# Designing a minibinder against a Hexamita inflata protein

A surface that mixes charged side chains, small hydrophobic groups and exposed backbone poses a chemical problem: a binder must cover the nonpolar parts while giving any buried polar group a partner to replace water. The site considered here is such a surface. It belongs to a Hexamita inflata protein labelled "C-terminal", of which the sequence may be a single domain. All structures and binding effects described here are computed, not measured.

Target sequence: MNQETQVALAEVTHKFYFLNDKQSKNEIILDYLKMQNVRKTIIFGNEQNDRLVSALKQNFTVQTVHSRMNLEQRETVFRDFLDNKTNCFFYLNFNYFNFADFERDVDISRIDQLVFFDYEGQEVYFKNIMLCAKAGFQCDVLTLVQSKVEKGKCKAMLQEIREIAETEVIEDE

Starting binder, 63 residues: SKEERKKIIKGMISIVSAMNKKVRKMLFKVEDTGGDPELREFLKDVREGNRSMLLVLFELLNQ

Backbone model:
């Protein structure tokens, strides 16, 4: 692990919510954002989730970005979020977060929470944290982990990073 | 000893990274109270200086 990755990891509080088979990721996110009084958030997901978006609109002004939007449309949505015209930004169909697509001078340090809807392994996680760090992100990251395979991989990663970064696993009985 | 050296470096990493988490909260407060541009730019400079210090600390730790 190179020094730039170590710095990015050290500046983030890493939270992982381990869900059992009976729990819904949508309900966990909604409850978490409410309990933590999150006012401004970005949520990264890999698939369409109209139920979550509709539920989020009860407490947030939500914009969604998906792969079929052109670059200008995505930049406009993201600019509105940065200008506080919206306060919840939901990415669809992105495996990696890439602020370079939004052309410089992005400062997301004013965001209360980043959420990764899925855990796709250490390589993807480190890359996403590095990309967020380049955009000025230095806050809490919540990642939802539900399958046994993903939990096992996540626990192995946690043993490596807990020596240099704050980590927390949240697991209901 | 090598173990004492690593413990000291890890302790410094913890202090500096915790400071940058607090700097982030201070940047939020500046924006909430009127966006003082001079203080905002100073806090951003502190953040970048601390990141540079963290890079050196991790380089030393990885030796």
């Amino acid at each position: 692990m190179n020094q730039e990755t170590q710095v990015a990891l050290a500046e983030v509080t890493h939270k992982f919510y381990f869900l059992n088979d009976k729990q819904s990721k949508n309900e966990i996110i909604l409850d978490y954002l409410k309990m933590q009084n999150v006012r401004k958030t970005i949520i990264f997901g890999n698939e369409q989730n109209d139920r979550l978006v509709s539920a989020l609109k009860q407490n947030f002004t939500v914009q969604t970005v998906h792969s079929r939007m052109n670059l200008e449309q995505r930049e406009t949505v993201f600019r509105d979020f940065l200008d506080n015209k919206t306060n919840c930004f939901f990415y669809l169909n992105f495996n990696y977060f890439n602020f370079a697509d939004f052309e410089r001078d992005v400062d997301i340090s004013r965001i209360d929470q980043l959420v990764f809807f899925d855990y796709e392994g250490q390589e993807v996680y480190f890359k996403n944290i590095m990309l967020c760090a380049k955009a000025g992100f230095q806050c809490d990251v919540l990642t939802l982990v539900q399958s046994k395979v993903e939990k096992g991989k996540c626990k192995a990663m946690l043993q490596e990073i807990r020596e240099i970064a704050e980590t927390e696993v949240i697991e209901d009985e | 000893s090598k173990e004492e050296r690593k413990k000291i470096i890890k302790g410094m990493i913890s202090i500096v990274s915790a400071m940058n988490k607090k700097v982030r909260k201070m940047l939020f407060k500046v924006e909430d109270t009127g966006g003082d541009p001079e203080l905002r730019e100073f806090l951003k400079d502190v953040r970048e200086g601390n990141r540079s210090m963290l890079l050196v600390l991790f380089e030393l730790l990885n030796q």

The binder presents two helices to the target. The first reaches from target E163, past A10 and E11, to R110 and Q138. The second lies along the target helix bearing Q3, Q6 and V7. Substitutions are always in the binder, and each trial is compared with the working design, the best so far.

Trial 1. The substitutions are N20Q, K21R, E31V and K44E. N20 hydrogen-bonds to target E11, K21 contacts target E11, T13 and E166, E31 pairs with target R110, and K44 grazes target D107. Computed binding goes up, and this becomes the working design. Q20 keeps the bond to E11 and also rests against it. R21 retains the E166 salt bridge and bonds to the target's A10 backbone, while V31 meets target F137, which E44 only brushes. The unchanged binder R24 gains a salt bridge to E11 and bonds to the target backbone at A133 and F137. This richer polar network may explain the gain, though no substitution can be credited alone.

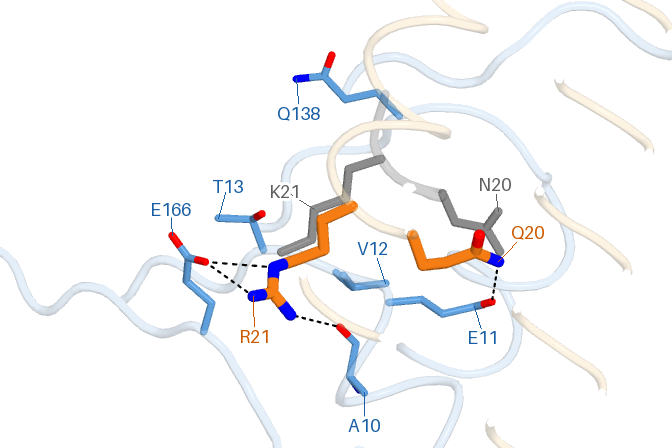
K21R and N20Q near target A10, E11, T13 and E166, with old side chains gray, new ones orange and target residues blue. The close-ups each come from a single predicted structure, whose polar contacts are dashed; the description keeps to bonds found in a majority of the models.

Trial 2. S14K, K25R and F58A come next. S14 has no steady partner, K25 leans on target Q138, and F58 covers target Q3, Q6, V7, A10 and I164. The result is a predicted loss. The binder shifts, K14 reaches the target's R162 backbone, E163 and I164, and R25 loses touch. A58 meets only Q3 and Q6, so uncovering the hydrophobic part of that patch is a likely cost.

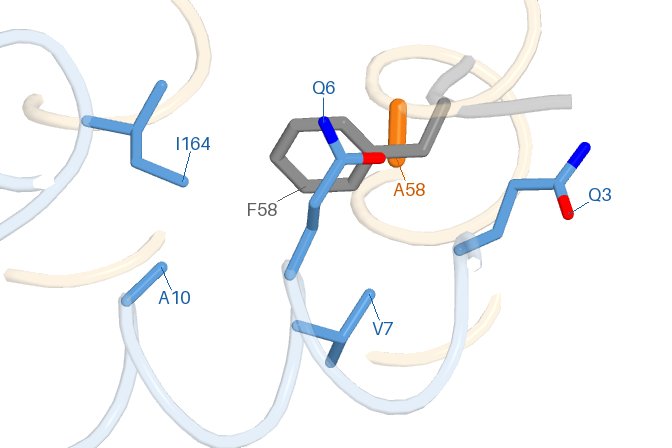
F58A beside target Q3, Q6, V7, A10 and I164.

Trial 3. This variant carries K25E, L27D, R51K and L54K. K25, L27 and L54 lie against target Q138, F137 and V7, respectively, while R51 binds target E11 and the A133 backbone. It is far inferior by the score, and no reliable binding arrangement emerges. Replacing both leucines with charged residues plausibly spoils their nonpolar contacts.

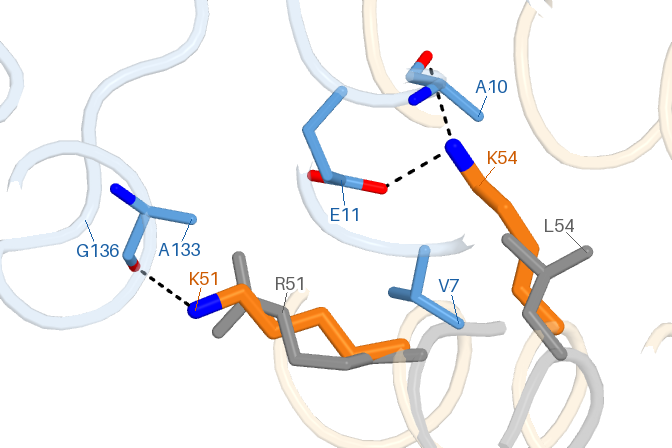
R51K and L54K near target V7, A10, E11 and A133.

Trial 4. S14K and F58A are now combined with K22A. Neither S14 nor K22 holds a steady contact, whereas F58 spans the patch around target V7 and I164. Computed binding goes down sharply. K14 and A58 behave as in trial 2, and A22 finds no partner. The binder again moves, but this time its R24 loses the backbone bonds to target A133 and F137, which may account for the steeper fall.

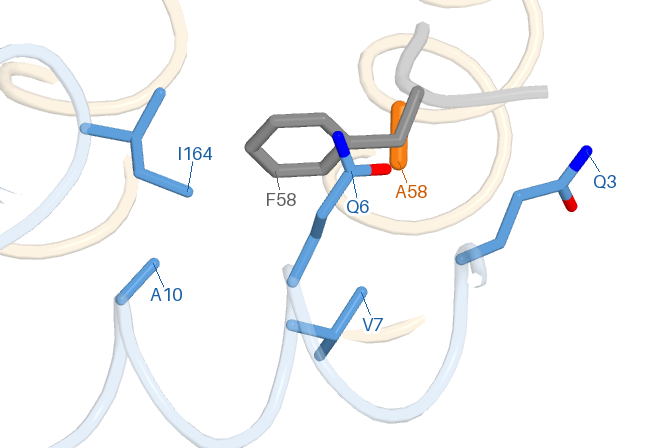
F58A with target Q3, Q6, V7, A10 and I164.

Trial 5. The changes are R21L, R24E, L27V and F58W. R21 pairs with target E166, and R24 with target E11 and the backbone of the 132–138 segment. L27 touches target F137, and F58 covers the V7 patch. A large predicted loss follows, with no trustworthy model of the complex. Both salt bridges become impossible, and E24 would probably be repelled by E11 and the nearby carbonyl oxygens.

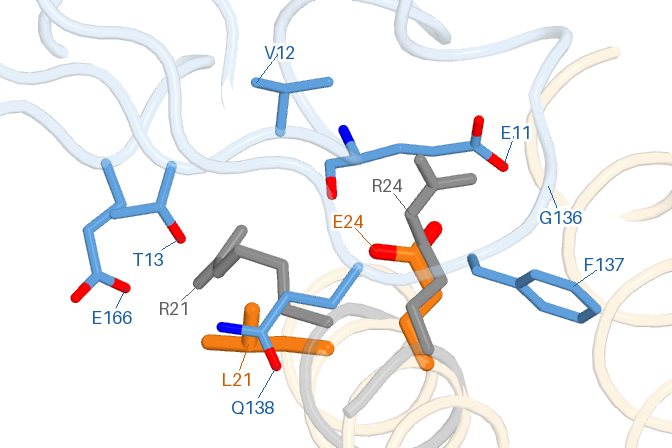
R24E and R21L, laid onto the earlier design's pose, near target E11, F137, Q138 and E166.

Trial 6. K25R, L55K and F58A alter residues that meet the target at Q138, at Q3, E4 and V7, and across the V7 patch, respectively. Computed binding drops steeply, and the binder cannot be placed with confidence. Removing neighboring hydrophobic side chains together may leave the second helix too little grip.

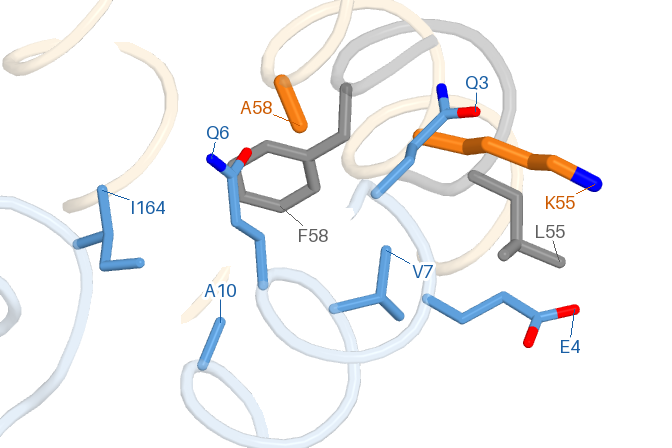
F58A and L55K beside target Q3, E4, V7 and I164.

Trial 7. Here the substitutions are S17F, F28Q, L54W and L55R. S17 grazes target A10, F28 lies against target R110, D112 and Q138, and both leucines contact target V7. The variant is much inferior by the score and has no dependable docked structure. The bulky rings at 17 and 54 may not fit where the helices approach the target closely.

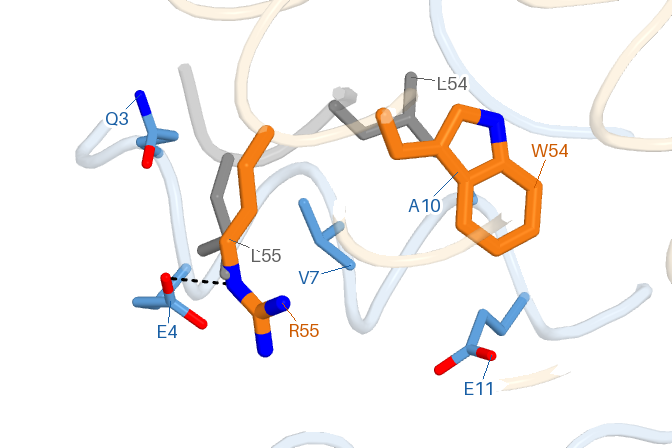
L55R and L54W near target Q3, V7, A10 and E11.

Trial 8. K10R, L27A, L55M and F58M are made together. K10 pairs with target E163, L27 touches target F137, and L55 and F58 share target Q3 and V7. Computed binding goes down. R10 keeps the salt bridge and both methionines still reach V7, but A27 loses F137 and M58 misses target A10. Binder R24 also gives up its E11 salt bridge and its bonds to A133 and F137. Smaller or more flexible hydrophobic groups may seat the binder less well.

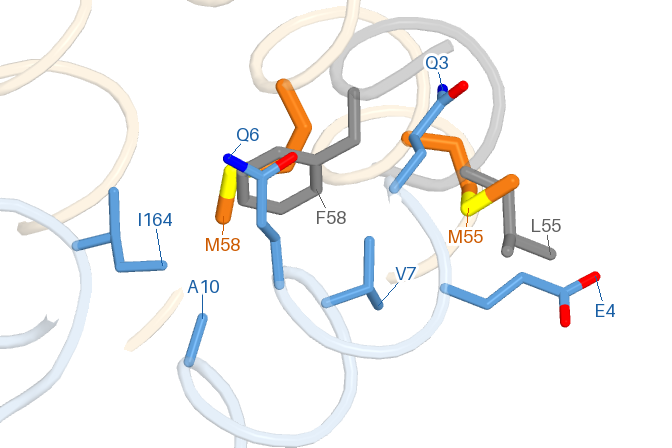
F58M and L55M beside target Q3, Q6, V7 and I164.

Trial 9. The next set is R24F, E44P, L54A and F58A. R24 binds target E11 and the adjacent loop, E44 brushes target F137, and L54 and F58 cover target V7. The predicted loss is large, leaving the binder's position unresolved. Phenylalanine cannot donate arginine's hydrogen bonds, and the alanines remove much nonpolar surface, so both helices probably suffer.

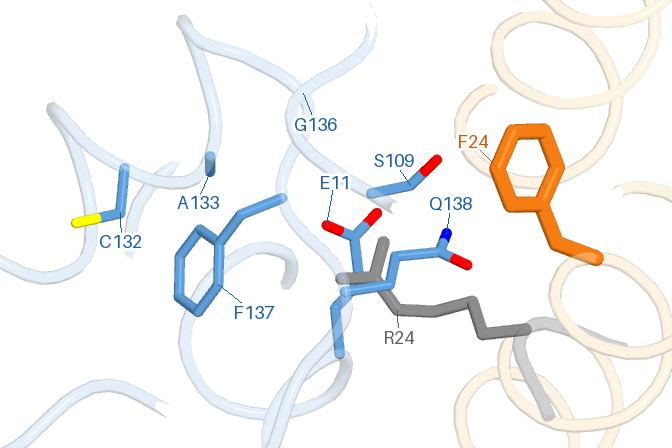
R24F among target E11, C132, A133, F137 and Q138.

Trial 10. F28L, R47K and F58I each stay within a chemical class. F28 contacts target R110, D112 and Q138, R47 bonds to the target's G136 backbone, and F58 lies over V7. Computed binding falls a long way, and no credible complex is found. Shape may matter as well as class, since isoleucine lacks a broad ring and lysine a guanidinium group, but there are no contacts to confirm this.

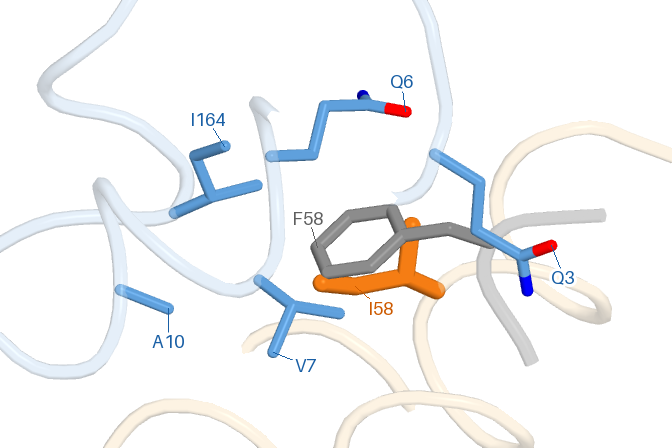
F58I near target Q6, V7, A10 and I164.

Trial 11. This trial combines R24A, E59D and N62I. R24 links target E11 to the neighboring loop, E59 skims target Q3, and N62 hydrogen-bonds to target Q6. By the score it is far inferior, with no settled binding mode. Loss of the R24 network is the likeliest cause, although I62 also forfeits a side-chain hydrogen bond.

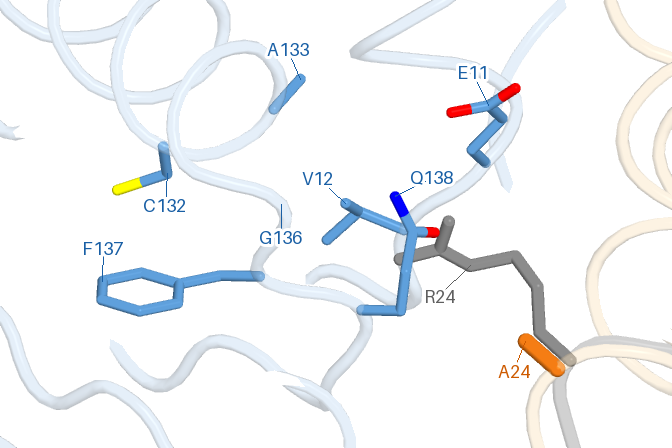
R24A among target E11, C132, A133, F137 and Q138.

Trial 12. The substitutions are S14K, F28N and R51H. S14 has no lasting contact, F28 rests on target R110, D112 and Q138, and R51 binds target E11 and A133. A large predicted gain makes this the working design. N28 bonds to the Q138 backbone and touches R110 and target F137. H51 hydrogen-bonds to E11 and meets target V7, and binder L54 regains contact with E11. K14 has no steady partner, so the compact polar residues at 28 and 51 are the more probable contributors, perhaps fitting more snugly than their predecessors.

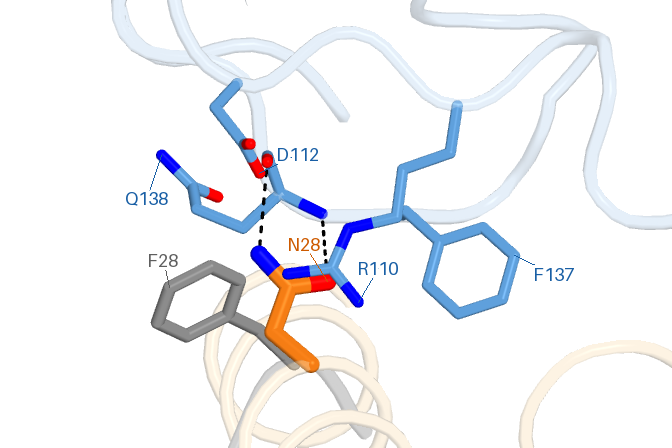
F28N beside target R110, D112, F137 and Q138.

Trial 13. Q20H, R24Q and F58V replace both a neutral and a charged partner of target E11, along with the ring over target V7. Computed binding goes down markedly as the binder repositions. H20 still bonds to E11, but Q24 merely touches target S109 and Q138, and V58 misses target A10 and I164. Both shorter side chains appear unable to reach their former partners.

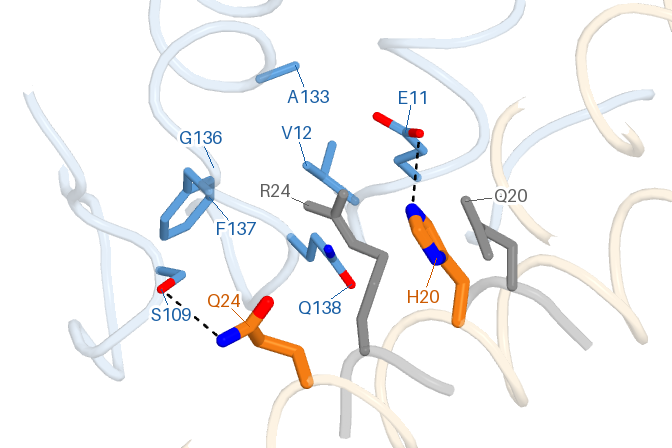
R24Q and Q20H near target E11, S109, F137 and Q138.

Trial 14. The variant has R24I, L27Y, R47I and N62Y. The arginines bond to the target backbone around G136, R24 also pairs with target E11, L27 touches target F137, and N62 bonds to target Q6. This gives a large predicted loss. In the displaced complex, Y62 keeps Q6, Y27 leaves F137, and the isoleucines reach only target Q138. A new salt bridge from binder K25 to target D140 apparently cannot replace the lost backbone bonds.

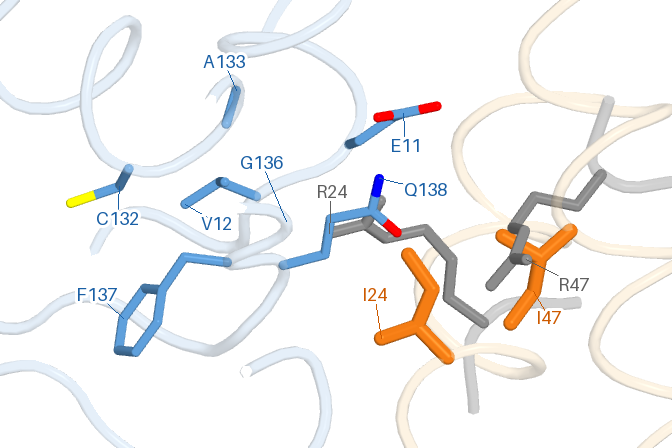
R24I and R47I near target E11, A133, G136 and Q138.

Trial 15. N28L, L54Y, L55F and N62K are tested. N28 bonds to the target's Q138 backbone, both leucines touch target V7, and N62 bonds to target Q6. The design is far inferior by the score. L28 retains only target R110, and K62 has no steady partner. The rings contact more of the target helix, but the binder moves and its R21 loses the bond to target A10. Added bulk may push the helices out of register.

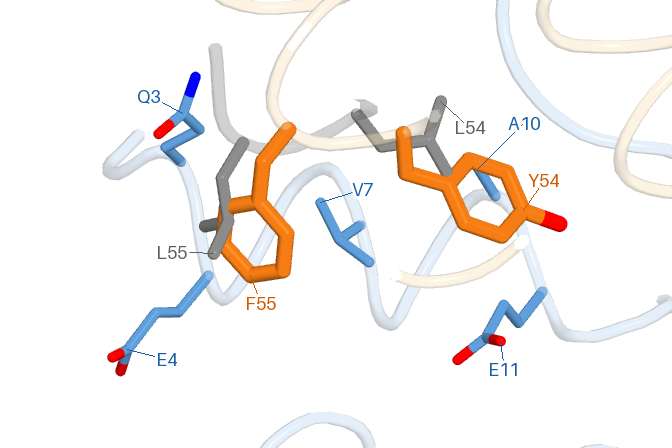
L55F and L54Y beside target Q3, V7, A10 and E11.

Trial 16. The substitutions are K25I, R47H, L54Q and L55M. K25 touches target Q138, R47 bonds to target G136, and the leucines cover target V7. Computed binding goes down substantially, and the binder sits differently. I25 loses contact, H47 only skims Q138, and M55 leaves V7. Q54 bonds to target E11, but binder Q20 no longer does. Losing the G136 bond and thinning the hydrophobic cover are plausible costs.

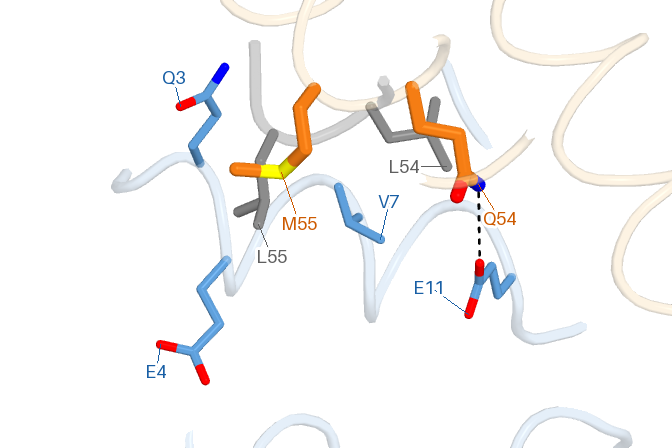
L55M and L54Q near target Q3, E4, V7 and E11.

Trial 17. S17G, K25A and L55K change residues lying against target A10, against Q138, and against Q3 and V7, respectively. The outcome is a predicted gain, and the substitutions are kept. G17 just brushes A10, A25 still meets Q138, and K55 makes a backbone hydrogen bond with Q3. Binder I13 now touches target I164, and binder K14 engages target E163 and the R162 backbone. Smaller side chains may let the first helix settle closer. L55K also appeared in trial 6, suggesting that it is tolerated when F58 remains.

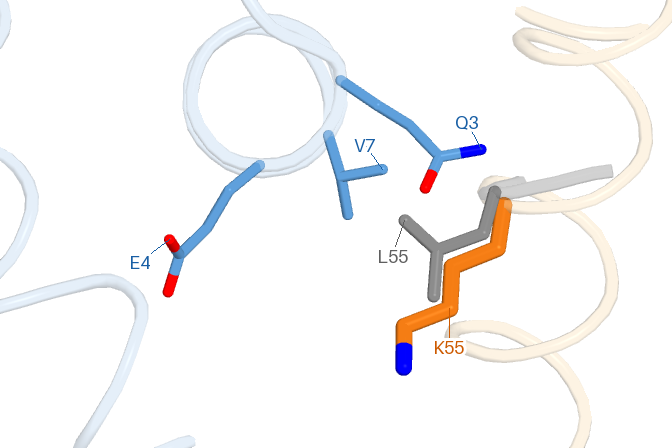
L55K beside target Q3, E4 and V7.

The best design overall combines the substitutions of trials 1, 12 and 17. It is far superior to the start by the score, and its interface is predicted with confidence.

Final binder: SKEERKKIIKGMIKIVGAMQRKVRAMLNKVVDTGGDPELREFLEDVREGNHSMLKVLFELLNQ

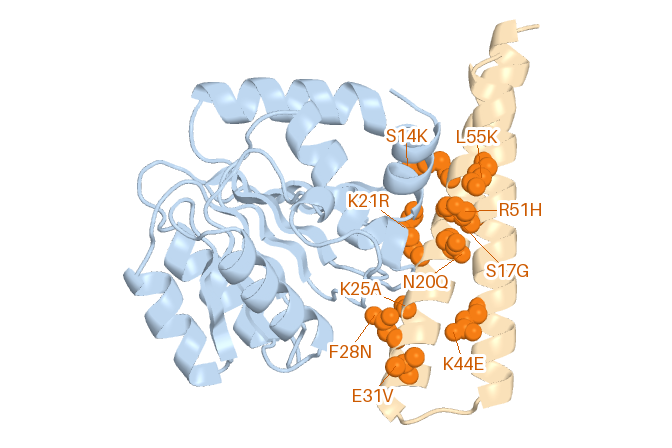
The final complex, with the target pale blue, the binder pale orange and side chains that differ from the start as orange spheres.

The predictions favor a polar core flanked by hydrophobic contacts, although no substitution is tested alone. At the center, binder R24 pairs with target E11 and bonds to the target backbone at C132, A133 and F137. Binder Q20 and H51 supply further hydrogen bonds to E11, while binder R47 and N28 bond to the backbone at target G136 and Q138. On the flanks, binder F58 and L54 cover the target's V7, A10 and I164 patch, and binder L27 and V31 meet target F137. At the rim, binder K10, R21 and D32 complement target E163, E166 and R110, binder K14 bonds to the target backbone at R162 and A165, and binder N62 bonds to target Q6.

Small residues appear to suit binder positions 17 and 25, and position 55 can accept lysine. The changes to avoid are replacements of binder R24, F58, L54, L27 or R47, since every variant that alters one of them is predicted to bind less well, even when the new side chain is chemically similar.